The surface covered by this 64-residue minibinder lies on a Zn-ribbon domain-containing OB-fold protein from Actinomycetota. It is a largely hydrophobic patch of strands and neighbouring helices, bordered by loops carrying basic side chains and by the target's N-terminal segment.

Target sequence: MMKMDDWREKQELLVMDGRIKVPYRWFAGEVGTRYLESLRDQGVFLGTRCPQCGIVYHIPRRNCPDCFEECSEWVELGREGTLESYTVVRKHHPQLSVLPLPYGYGIIKLDGADTGFLHLIGEFDEEDLAVGARVEAVFSDAREGNILDVKYFRPTGGVE

Starting binder: GGKIVVEVDDDDVDDEAKEQLRRIAEKLEKEYDFDNPLELLIAMEMLQLMAEGMGMTVRITVRQ

In the starting model, the binder's first helix lay across target Tyr105, Ile107 and Leu118. The following loop and the start of its second helix met target Ile59, Pro60 and Arg61, and that helix continued past target Leu120. The binder's second strand ran near the N-terminal segment. All structures and binding effects here are computed estimates that await experimental confirmation.

## Mutant 1: P37D/E52D

With P37D/E52D, the binder was predicted to bind about as tightly as before. Both positions, in the second helix, only grazed the target: Pro37 at target Phe27 and Ala28, Glu52 at target Leu96 and Val98. The aspartates still brushed Phe27 and Leu96, suggesting there was little packing to lose. The starting sequence remained the working design.

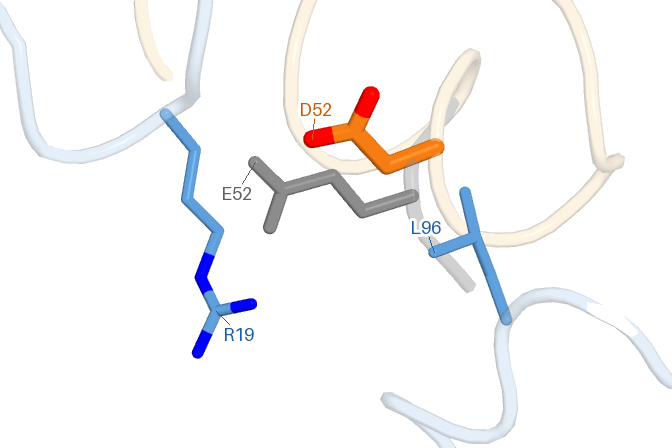
E52D beside target Arg19 and Leu96, with the old side chain gray, the new one orange and target residues blue. In every panel, a dashed line is a polar contact in that particular model; the text goes by what most predictions agree on, which may be fewer bonds.

## Mutant 2: R23L/L41S

The computed outcome of R23L/L41S was no real change in binding. Position 23, in the first helix, made no lasting contact with either side chain. In the second helix, Ser41 settled against target Tyr24, which Leu41 had only skimmed, while binder Met44 lost target Leu14. Neither mutation was kept.

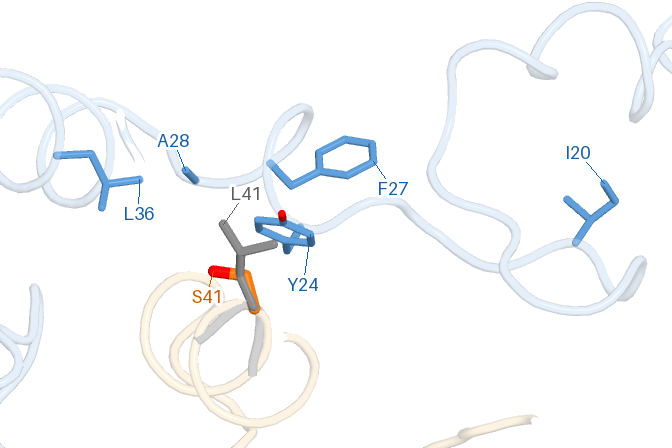
L41S among target Tyr24, Phe27, Ala28 and Leu36.

## Mutant 3: R59E/I60V

For R59E/I60V, the verdict was a predicted loss. These second-strand positions made only glancing contacts before and after, but the binder shifted on the target. Glu59 lay near target Asp17, so charge repulsion is plausible, although the smaller Val60 may also have mattered. The pair was dropped.

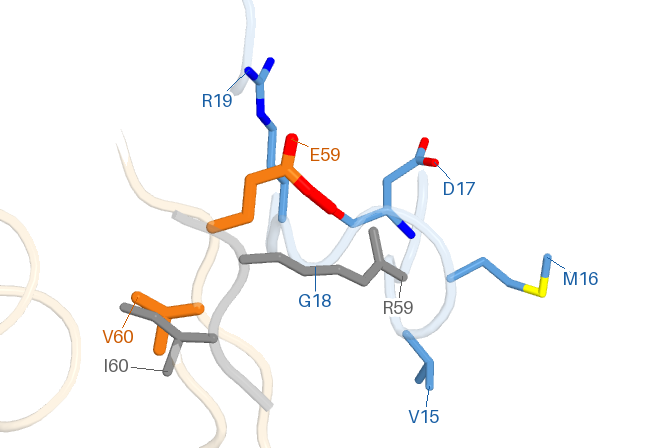
R59E/I60V alongside target Val15, Met16, Asp17 and Gly18.

## Mutant 4: R23Y/G53F

With R23Y/G53F, predicted binding became much weaker. Tyr23 merely brushed target Thr87 and Tyr105. Near the end of the second helix, where Gly53 had made little contact, Phe53 pressed against target Val98, Leu99, Tyr103 and Leu120. Those contacts look favorable and do not explain the loss, though a rigid ring may have fitted poorly. The working design stood.

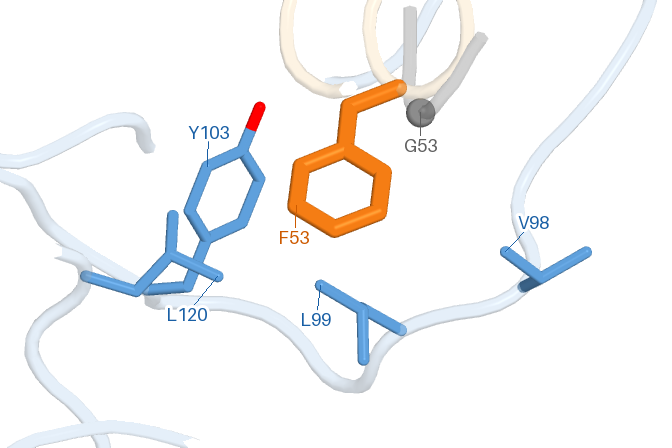
G53F with target Val98, Leu99, Tyr103 and Leu120.

## Mutant 5: I24V/D33E/M54R/V62I

The outcome of I24V/D33E/M54R/V62I was a large predicted loss, and the mutant was discarded. It could not be placed reliably, so its new contacts are unknown. Ile24 had rested on target Tyr105, while the other positions were peripheral. Trimming that residue, or putting a charge at position 54 near target His93 and Tyr103, might have contributed.

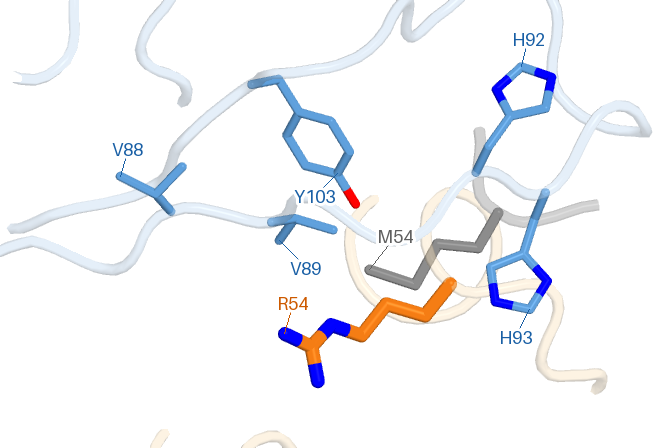
M54R near target Val89, His92, His93 and Tyr103.

## Mutant 6: L38P/E45D

The computed verdict on L38P/E45D was a large loss. Early in the second helix, Leu38 had nestled among target Gly32, Tyr35, Leu36, Ile59 and Pro60; proline retained only Gly32. The shorter Asp45 also lacked the salt bridge that Glu45 had made to target Arg19. Either the vacated hydrophobic pocket or the missing ion pair could have been costly, and neither mutation was retained.

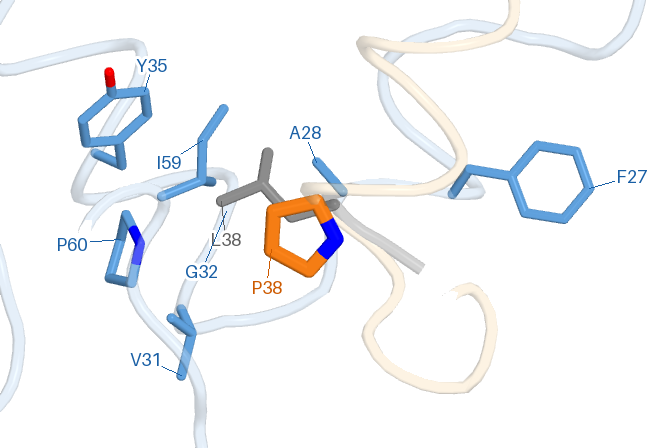
L38P with target Gly32, Tyr35, Ile59 and Pro60.

## Mutant 7: Q20K/L38F/E45A/V62I

With Q20K/L38F/E45A/V62I, the binder was expected to bind far less tightly, and the set was dropped. No dependable arrangement emerged. Gln20 had lain against target Val89, but the likelier suspects were a bulky ring in the pocket that held Leu38 and removal of the acid facing target Arg19.

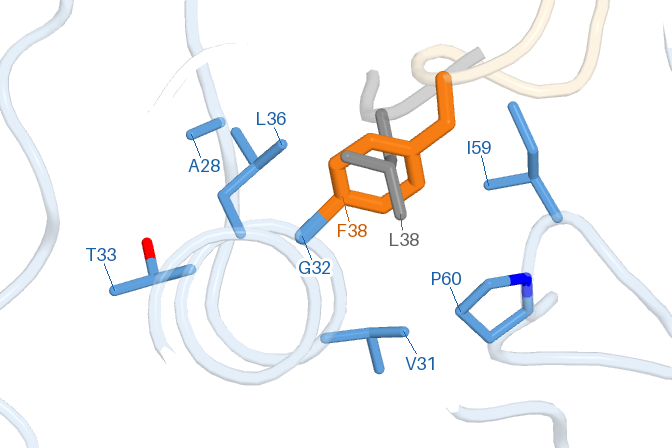
L38F with target Gly32, Leu36, Ile59 and Pro60.

## Mutant 8: Y32R/P37D/M54I/I60L

The modelled result of Y32R/P37D/M54I/I60L was a severe loss of binding, with the binder's position left uncertain. Tyr32, in the loop between the helices, had lain against target Ile59 and Phe117 and hydrogen-bonded to the backbone of target Leu118. Arginine would probably serve poorly in that nonpolar setting, though the more peripheral mutations cannot be cleared. None was carried forward.

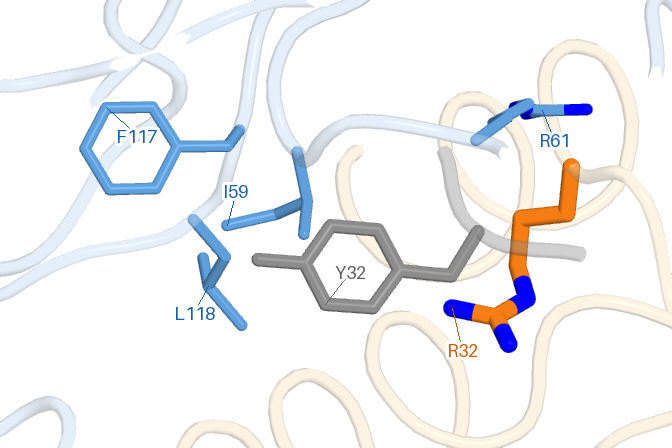
Y32R with target Ile59, Arg61, Phe117 and Leu118.

## Mutant 9: M54I/R63N

For M54I/R63N, the prediction was a loss. Ile54, like methionine, only skirted target His93 and Tyr103, and position 63 had no stable contact either way. The binder shifted, and its Met44 left target Leu14. A β-branched residue may have suited the helix less well, but the contacts offer no clear cause. The working design was unchanged.

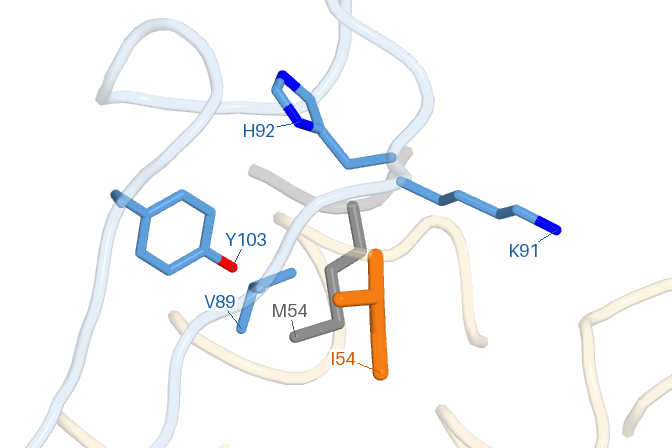
M54I near target Val89, Lys91, His92 and Tyr103.

## Mutant 10: K27N/G53M

With K27N/G53M, the binder was predicted to bind more tightly. Asn27 gave up the lysine's contact with target Ile107, but Met53 reached target Leu99, Tyr103 and Leu120. Elsewhere, binder Glu16 gained a salt bridge to target Lys91, while binder Met44 lost target Leu14.

Flexible methionine may have filled the hydrophobic space beside glycine more comfortably than phenylalanine had, although each came with a different partner mutation. This mutant became the working design.

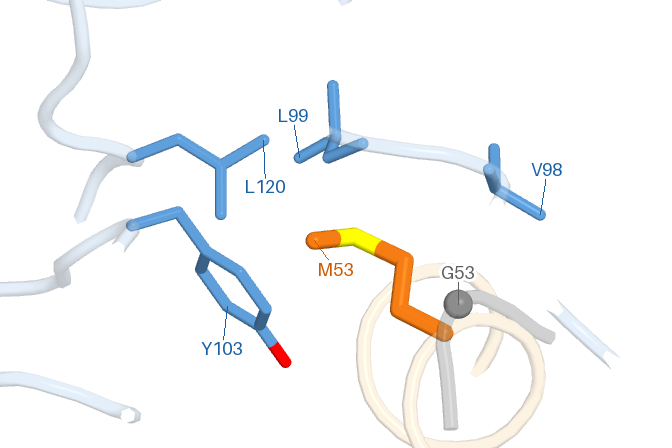
G53M with target Val98, Leu99, Tyr103 and Leu120.

## Mutant 11: L38M/Q48V/E52Y/V58A

The outcome of L38M/Q48V/E52Y/V58A was a steep fall in predicted binding, with no trustworthy placement. The mutant replaced the well-enclosed Leu38 and put valine, a poor helix former, where Gln48 had met target Gly18. Either could have hurt, whereas Glu52 and Val58 had scarcely reached the target. The set was rejected.

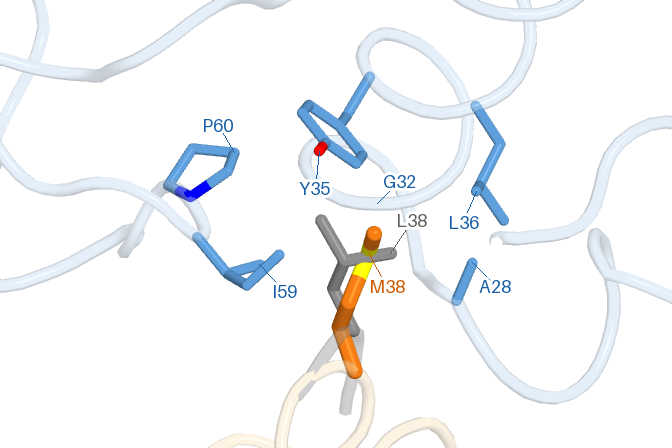
L38M with target Gly32, Tyr35, Leu36, Ile59 and Pro60.

## Mutant 12: L41K/M50V

The verdict on L41K/M50V was a large predicted loss. Position 41 exchanged target Tyr24 for Leu36, and Val50 lost the methionine's hold on target Tyr105 and Leu120. The binder moved, and its Met46 parted from target Ile147. Valine was probably too short, and lysine may have been unwelcome among hydrophobic neighbours. Neither was kept.

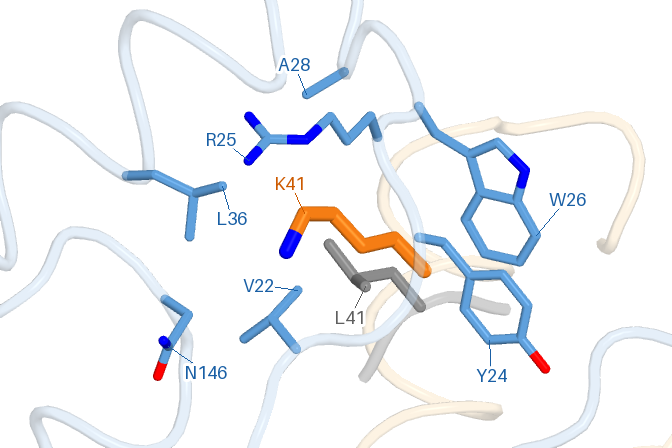
L41K among target Val22, Tyr24, Ala28 and Leu36.

## Mutant 13: E16Q/P37T/M53F/I60R

With E16Q/P37T/M53F/I60R, modelled binding was far weaker, and the working design stood. The complex was too uncertain to read new contacts from. The mutations removed the charge paired with target Lys91, replaced the proline on target Phe27 and Ala28, and altered a residue whose backbone bonded to target Met16. Phenylalanine at 53 again accompanied a large loss, which is suggestive without isolating it.

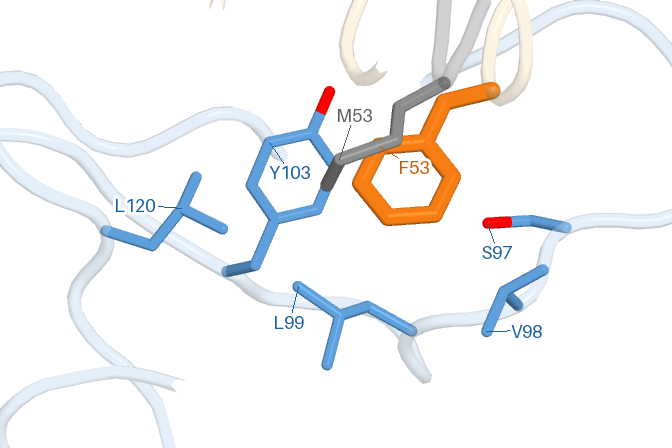
M53F with target Val98, Leu99, Tyr103 and Leu120.

## Mutant 14: N27I/E31Q/M46F/M54L

The outcome of N27I/E31Q/M46F/M54L was a predicted gain in binding. In the first helix, Ile27 met target Leu118, where asparagine had made no lasting contact. Gln31 stayed against target Ile107 and added a hydrogen bond to the backbone of target Gly116, plausibly because an amide can donate one. In the second helix, Phe46 kept target His119 and traded Ile147 for Leu118 and Leu120, while Leu54 remained peripheral.

Binder Met50 also moved from target Leu120 to Tyr103, and binder Met44 and Arg59 picked up target Leu14 and Val15, respectively. Better coverage of the hydrophobic strand around Leu118 is a reasonable explanation, though no single mutation can claim it. All four entered the working design.

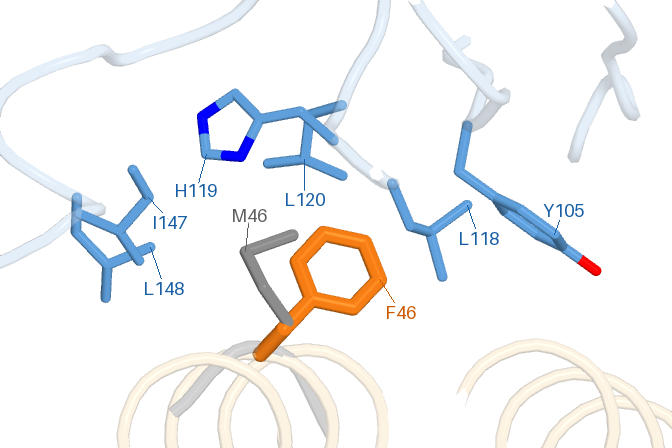
M46F with target Leu118, His119, Leu120 and Ile147.

## Mutant 15: P37S/E39L/E52N/I60V

For P37S/E39L/E52N/I60V, the computed verdict was a loss. Leu39 still touched target Ile59 and Arg61 but could not form the glutamate's salt bridge. Position 52 moved from target Arg19 to Leu96, and Val60 lacked the backbone bond to target Met16. Binder Tyr32, Asn36 and Leu38 also lost interactions with target Ile59, Pro60 and Tyr35, respectively. A new hydrogen bond from Ser37 to the backbone of target Phe27 apparently did not compensate, and the mutant was set aside.

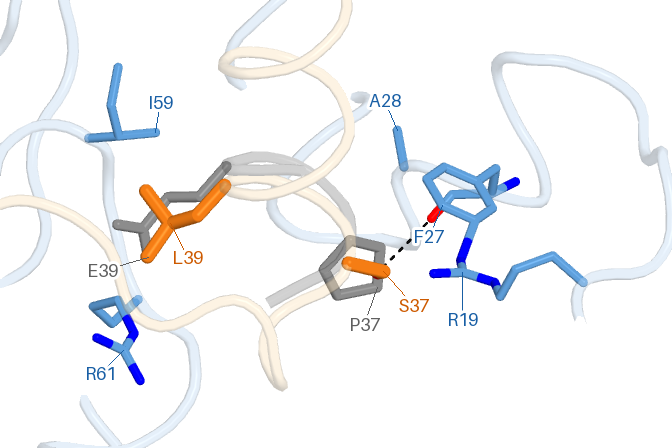
E39L/P37S with target Phe27, Ala28, Ile59 and Arg61.

## Mutant 16: I42K/G55M

With I42K/G55M, the binder was predicted to bind much less tightly and could not be positioned with confidence. Ile42 had sat against target Ile59 and Ile147, whereas Gly55, in a loop, only grazed target His93. Burying a charge between isoleucines seems the likelier problem. Both mutations were dropped.

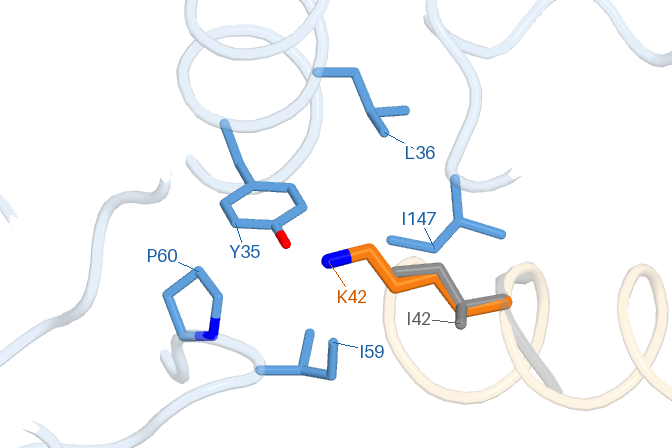
I42K, laid onto the earlier design's pose, with target Tyr35, Leu36, Ile59 and Ile147.

## Mutant 17: Q20E/I42V

The predicted outcome of Q20E/I42V was essentially unchanged binding. Glu20 preserved the packing and hydrogen bond with target Tyr105, and Val42 still reached target Ile59 and Ile147, suggesting that a smaller nonpolar residue sufficed. The binder's C-terminal end lost contacts with target Glu12 and Leu13 at no evident net cost. The mutations were not adopted.

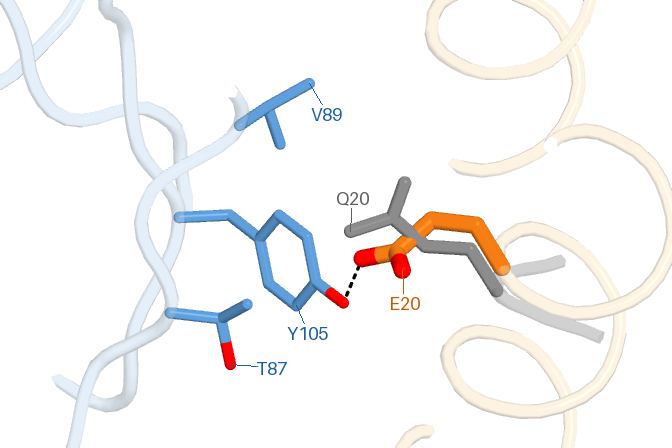
Q20E with target Thr87, Val89 and Tyr105.

## What the target wants

The best design was mutant 14, which carried K27I/E31Q/M46F/G53M/M54L relative to the start and was predicted to bind far better than it.

Final binder: GGKIVVEVDDDDVDDEAKEQLRRIAEILEKQYDFDNPLELLIAMEFLQLMAEMLGMTVRITVRQ

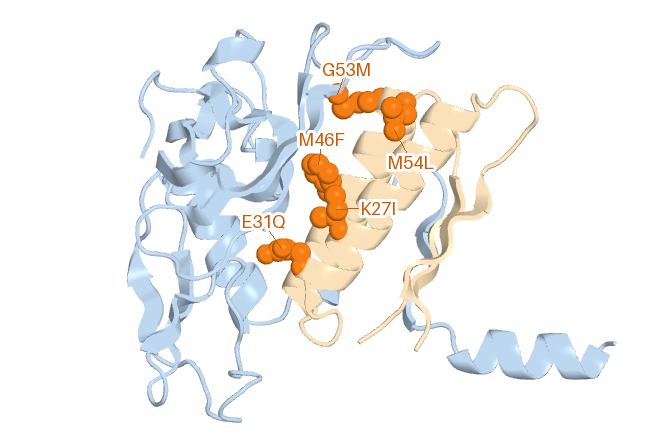
The final complex, with the target pale blue, the binder pale orange and side chains that differ from the start as orange spheres.

Because mutations always came in groups, the preferences at individual positions are inferences. The predictions favor a hydrophobic face on the binder's second helix: leucine at 38 in the pocket by target Tyr35 and Ile59, isoleucine or valine at 42, phenylalanine at 46 over target Leu118 and Leu120, and long, flexible methionines at 50 and 53 near target Tyr103. On the first helix and following loop, they favor nonpolar Ile27 against target Leu118, with Gln31 and Tyr32 bonding to the target's backbone.

Around that core, they favor an acid at binder position 39 facing target Arg61, and a second strand that keeps Arg59 near target Asp17 and Ile60 paired with target Met16. Binder Glu45 is also safest retained. They argue against charges at binder positions 32, 41 and 42, replacing Leu38, shortening Met50, a phenyl ring at 53, and isoleucine or arginine at 54.